Sequence edits in a nanobody designed against Arabidopsis probable plastid-lipid-associated protein 5

Target sequence: IQAVFSFPPRNGGAEKRKQLKHELVEAIEPLERGATASPDDQLLIDQLARKVEAVNPTKEPLKSDLINGKWELIYTTSAAILQAKKPRFLRSLTNYQCINMDTLKVQRMETWPFYNSVTGDLTPLNSKTVAVKLQVFKILGFIPVKAPDGTARGELEITYVDEELRISRGKGNLLFILKMFDPTYRIPL

Starting nanobody (VHH) sequence: QVQLVETGGGLVQPGGSLRLSCTASGFDFGIYYDNWVRQAPGKGLEWLSGIDNSGGSTSYADSVKGRFTISRDNAKNTLYLQMNSLQPDDTAVYFCARIVLDGKTELGGFDTYWGQGTQVTVSS

Predicted structure:
């Protein structure tokens, strides 16, 4: 696309939003979901994410059908999800985070090589924040393991959502940036 | 580097007992749930038992309930499986597996680490 941004996009909220999302996703691209991000990279991504959040078209994310489906994780600051201490070939190739607000379920899925997943429950705290309780892990995609009592809990704030992109934040400056992968996916009961 | 190492396998007669150990090293984050899993010859993986960080919450598969006891010694970073009343169909490679959870964040990661396994053979 040769003529992209030969001149500033005309503003409507949609045009500014498209530009800000593009800048964010482009900055994320070389960072291996965040595994290679320096502290300066993390600061830049946080600043770009805040600009996108400021133009969020969805005022009540948890009441919007846009939230439902399978989302691909493209960036996070979570060390546990990044697995940066593992050799690259042992890290999951793709990470999905699925939400279904009709059944109040959340699911996180890894693909190759291990296909681990976890399913949990959501409890809305307000129009954009959910309490999360992870319930059942599936090791290697089929070995069910119950989450220990008093662990695997937290809160997630949905700070941006549209048809293509979701931004979520948790405690400790946790940041999750996700792209819509399959809006028709529903977590199995 | 993180590592789980099983020891204590061997040959035992039917009705006998063995105690397996799994020593963990190199873990520096998260909350974890430790497990014993086995693979019998020509079969898939079978989960046996799990235990939380504190040792206060344990669980068992029906196939081993009452015969196997999971425990831990946090001072030694060691997980145990006491196996009693062993039968030939308990013959398998036994693995310890650690699920690491980020207990401070709601959608923090998990990951599963495996040892290399230890052979248990129950034969007369």

The site on this chloroplast protein lies mainly on strands, with contributions from helices and loops. It mixes nonpolar target residues, such as V106, F137, I139 and L174, with polar ones, such as K86, R108 and N116.

All structures and outcomes are computational predictions, not measurements. Each mutant is built on and compared with the template, the best design so far. Numbering is sequential along each chain, and residues belong to the binder unless marked as the target's.

In the mutant carrying the CDR3 edits G109W and F110M, the predicted interaction with the target is essentially unchanged. W109 touches target A80 and I81 and hydrogen-bonds to the former's backbone, while M110 meets target N116, S117 and F137. The starting design has no reliable pose for comparison, and it remains the template.

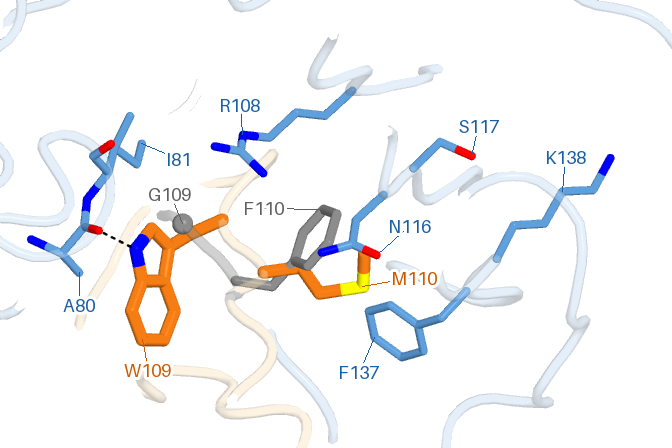
G109W and F110M near target A80, I81 and F137, with old side chains gray, new ones orange and target residues blue. The close-ups each come from a single predicted structure, whose polar contacts are dashed; the text follows the consensus of the predictions, so the two can differ.

For Y33I with G109A, the predicted effect on binding is slightly favorable. A pose now emerges, with I33 of CDR1 against target I139 and A109 against target A80. Both pairings are nonpolar, but their contributions cannot be separated. This mutant becomes the template.

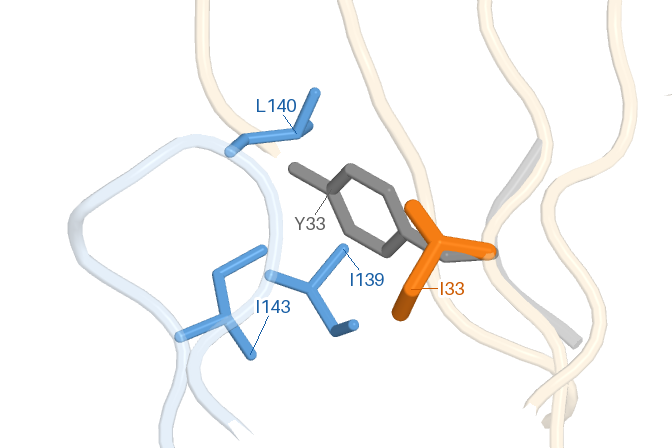
Y33I near target I139, L140 and I143, with the old binder overlaid on the new pose.

Compared with the template, the binder carrying I31D, L101I and F110Y shows a loss of predicted affinity. In the template, I31 of CDR1 touches target P148, while L101 and F110 of CDR3 both meet target F137 and I139. The mutant cannot be placed reliably. Adding a charge or hydroxyl at these largely nonpolar contacts may be responsible.

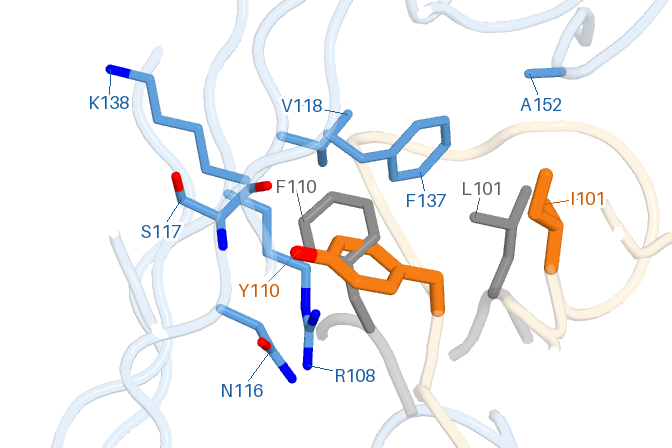
F110Y and L101I near target R108, N116 and F137, with the old binder overlaid on the new pose.

Versus the template, the I33L, L101I and G103V mutant is predicted to bind about equally well. L33 adds target V145, while I101 keeps target F137 but loses I139 and V145. In CDR3, V103 rests on target F137, T151 and A152, which glycine only grazes. Gains and losses may cancel, and the template stands.

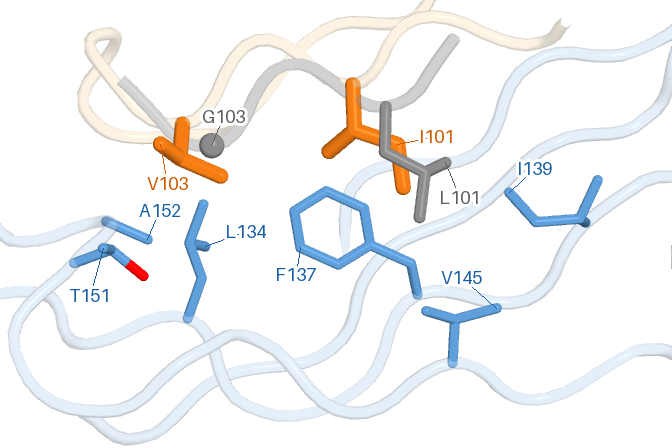
G103V and L101I near target F137, T151 and A152.

In the E106L mutant, the modelled interaction is strengthened. The CDR3 glutamate touches only target G154, whereas leucine also reaches target V132 and L174. This nonpolar patch probably suits a hydrocarbon side chain better than a carboxylate, which is costly to remove from water. E106L is carried forward.

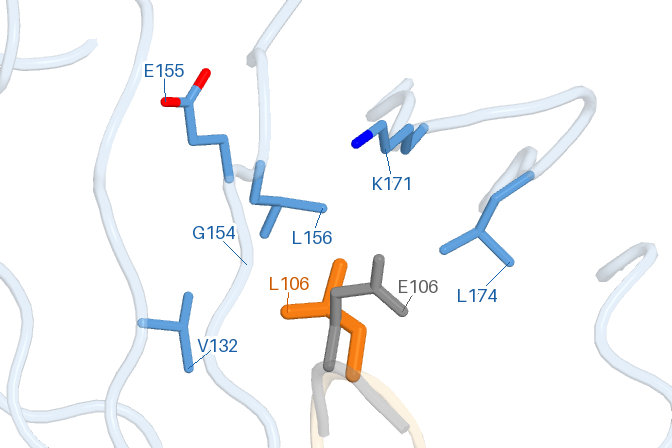
E106L near target V132, G154 and L174.

For L101I with T112V, the computed effect is neutral. I101 trades target I139 and V145 for target L134. V112, in CDR3, meets target I139, giving up threonine's contact with target F114 and its backbone hydrogen bond to target K86. The pose also shifts, obscuring individual effects, and neither edit is kept.

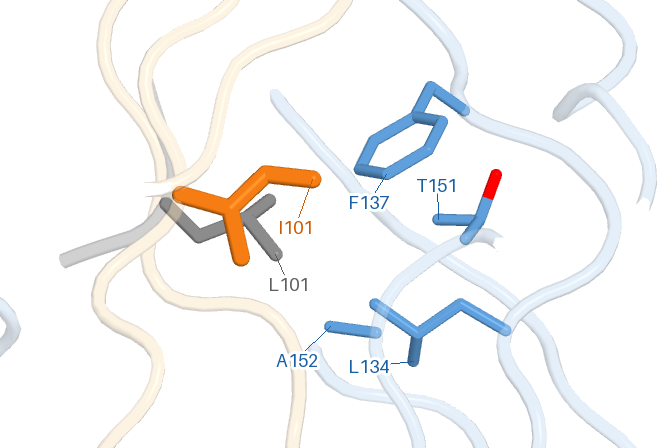
L101I near target L134 and F137, with the old binder overlaid on the new pose.

The binder carrying G103D shows lower predicted affinity than the template. G103 forms a backbone-to-backbone hydrogen bond with target A152, while the mutant has no dependable pose. Since valine was tolerated here alongside other edits, charge near target L134 and F137 is a likelier cause than size alone.

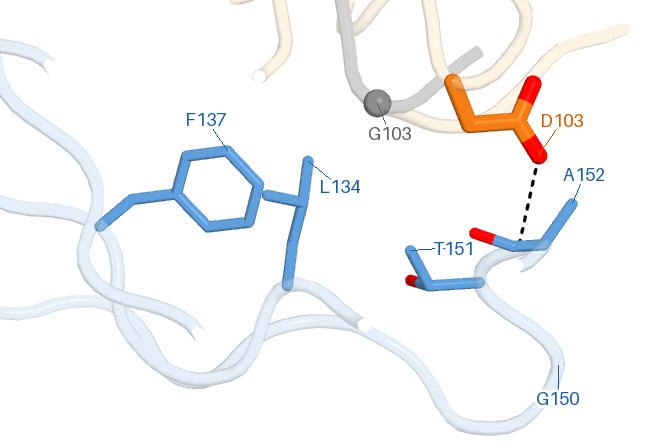
G103D near target L134, F137 and A152.

The L107V, F110S and T112W mutant is predicted to bind far worse than the template. Before editing, L107 of CDR3 lies against target Q97, V106 and F176, F110 covers a patch including target N116 and F137, and T112 touches target F114. No convincing pose remains. Shrinking the first two side chains and enlarging the third could each spoil the fit.

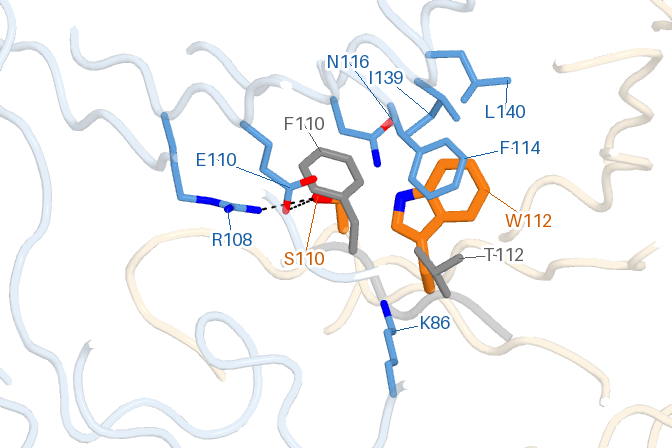
F110S and T112W near target K86, F114 and N116.

With the CDR3 edits A97Y, I99Q and L101I, the predicted interaction is strengthened. Unlike alanine, which has no steady contact, Y97 reaches target F114. Position 99 leaves that ring, and its new amide hydrogen-bonds to target N116 while the residue also touches target I139. I101 keeps leucine's partners, suggesting, without isolating, a role for the other two edits. All three enter the template.

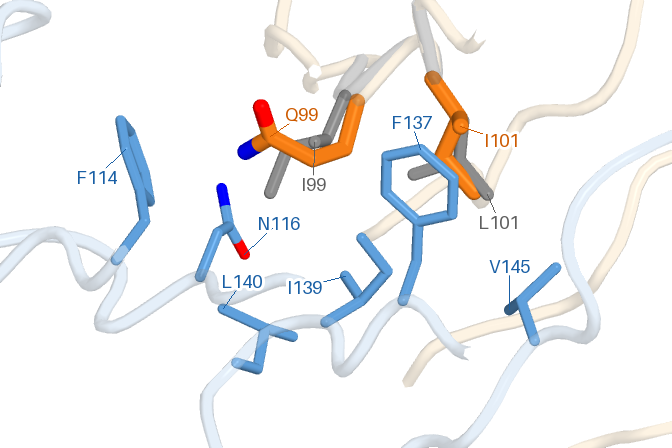
I99Q and L101I near target F114, N116 and I139.

For G103M with F110H, the prediction is strongly unfavorable. G103 only brushes the target, but F110 lies against target R108, E110, N116, S117, F137 and I139. The mutant lacks a reliable pose. Histidine's smaller, more polar ring may fill this space poorly, although methionine could also crowd its surroundings.

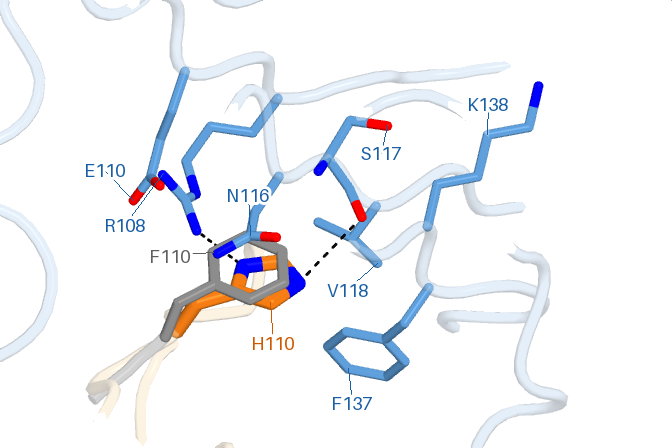
F110H near target R108, N116 and F137.

Relative to the template, the binder carrying Y97A, G103I and L106P loses predicted affinity. A97 gives up target F114, and P106 loses target V132 and E155 and may constrain the loop. Closer packing of I103 on target L134, F137 and T151 apparently does not compensate.

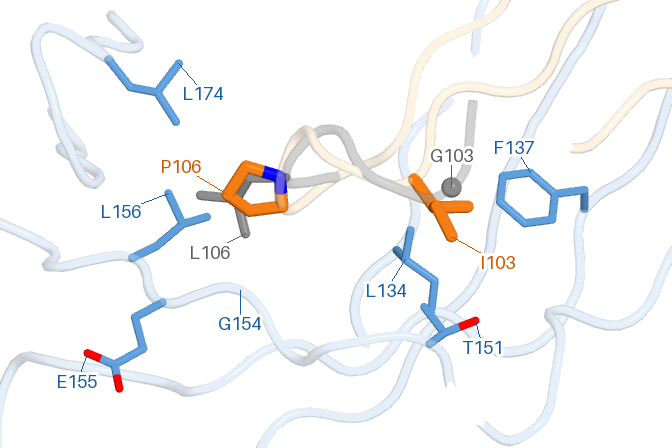
L106P and G103I near target F137, G154 and L174.

The I101K, T105F and F110Q mutant is expected to bind far worse than the template. Originally, I101 sits among target F137, I139 and V145, T105 of CDR3 touches target A80, and F110 makes its broad contact. The mutant has no trustworthy pose. Polar groups at nonpolar contacts are plausible causes, as is bulk at 105.

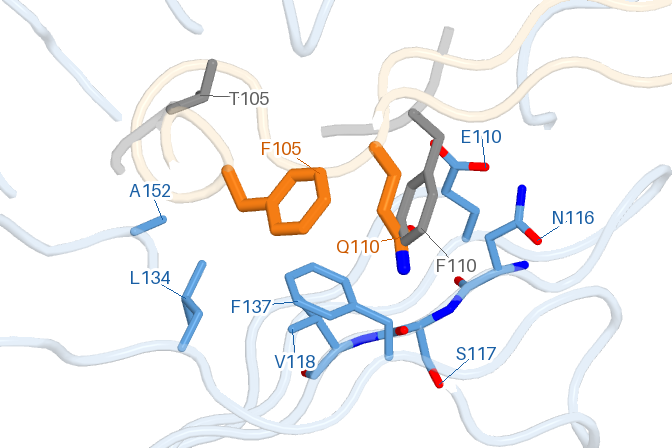
F110Q and T105F near target N116, L134 and F137.

In the I33F, L107F and A109Y mutant, the modelled interaction is greatly weakened. F33 keeps target I143 but loses I139, F107 exchanges packing on target V106 for R108 and L156, and Y109 still touches only target A80. I101 also loses target I139. The added rings may disturb the fit, but the contacts do not fully explain so large a drop.

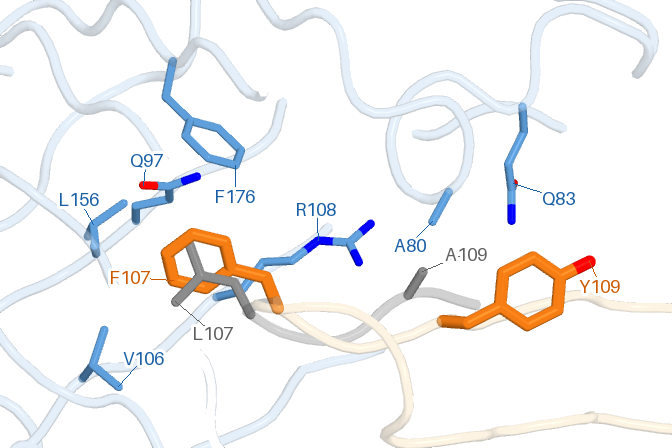
L107F and A109Y near target A80, V106 and F176.

For I33L, Y97A and Q99I together, the computed effect is unfavorable. L33 and I99 gain target L140, and I99 also meets target F114. However, position 97 loses its contact and the hydrogen bond to target N116 disappears. Extra nonpolar packing seems a poor substitute for the tyrosine and glutamine pair.

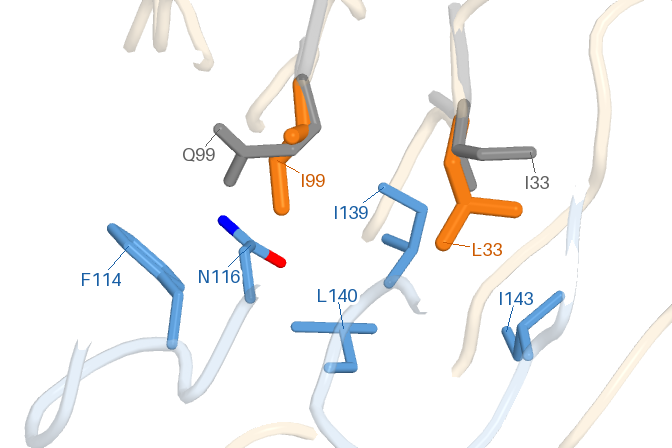
Q99I and I33L near target F114, N116 and L140.

Compared with the template, the binder carrying L107I shows a large loss of predicted affinity. Leucine fits against target Q97, V106 and F176, with a backbone hydrogen bond to target R108, whereas the mutant cannot be placed with confidence. Isoleucine has the same size but branches nearer the backbone, so shape probably matters here.

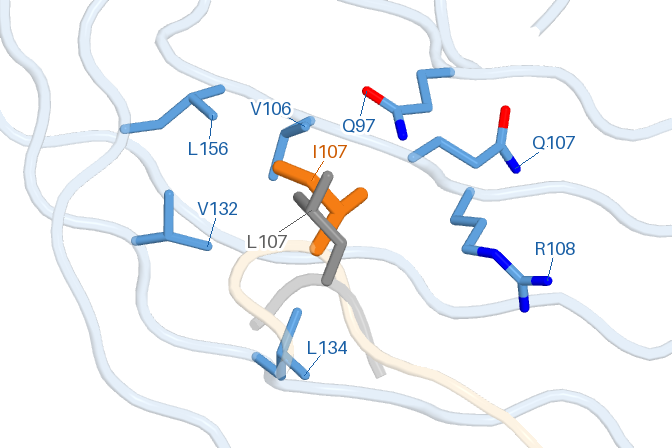
L107I near target Q97, V106 and R108.

The best design overall carries Y33I, A97Y, I99Q, L101I, E106L and G109A. It is predicted to bind far better than the start, with moderate confidence in its interface.

Final sequence: QVQLVETGGGLVQPGGSLRLSCTASGFDFGIYIDNWVRQAPGKGLEWLSGIDNSGGSTSYADSVKGRFTISRDNAKNTLYLQMNSLQPDDTAVYFCYRQVIDGKTLLGAFDTYWGQGTQVTVSS

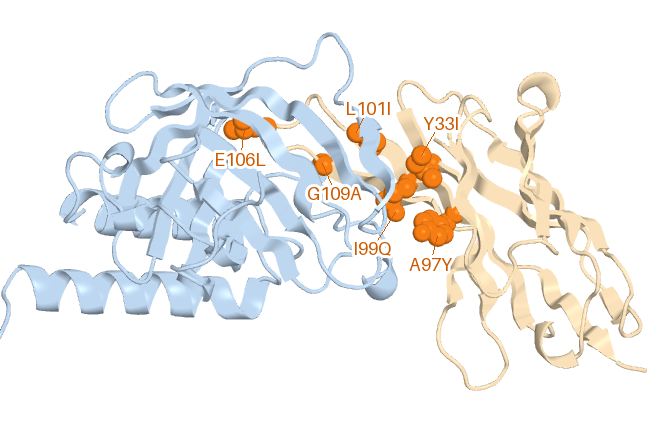
The final complex, with the target pale blue, the binder pale orange and side chains that differ from the start as orange spheres.

The predictions favor an interface carried by CDR3, supported by I31 and I33 of CDR1 and framework W47 and W114. The clearest preferences, from single edits, are leucine over glutamate at 106, facing target V132 and L174, and leucine over isoleucine at 107, facing target V106 and F176. Combined edits suggest phenylalanine at 110, tyrosine at 97 against target F114, glutamine at 99 for target N116, and aliphatic residues at 33 and 101 around target I139. The predictions disfavor aspartate at 103, branching near the backbone at 107 and, less certainly, polar replacements for F110 or simultaneous aromatic bulk at 33, 107 and 109.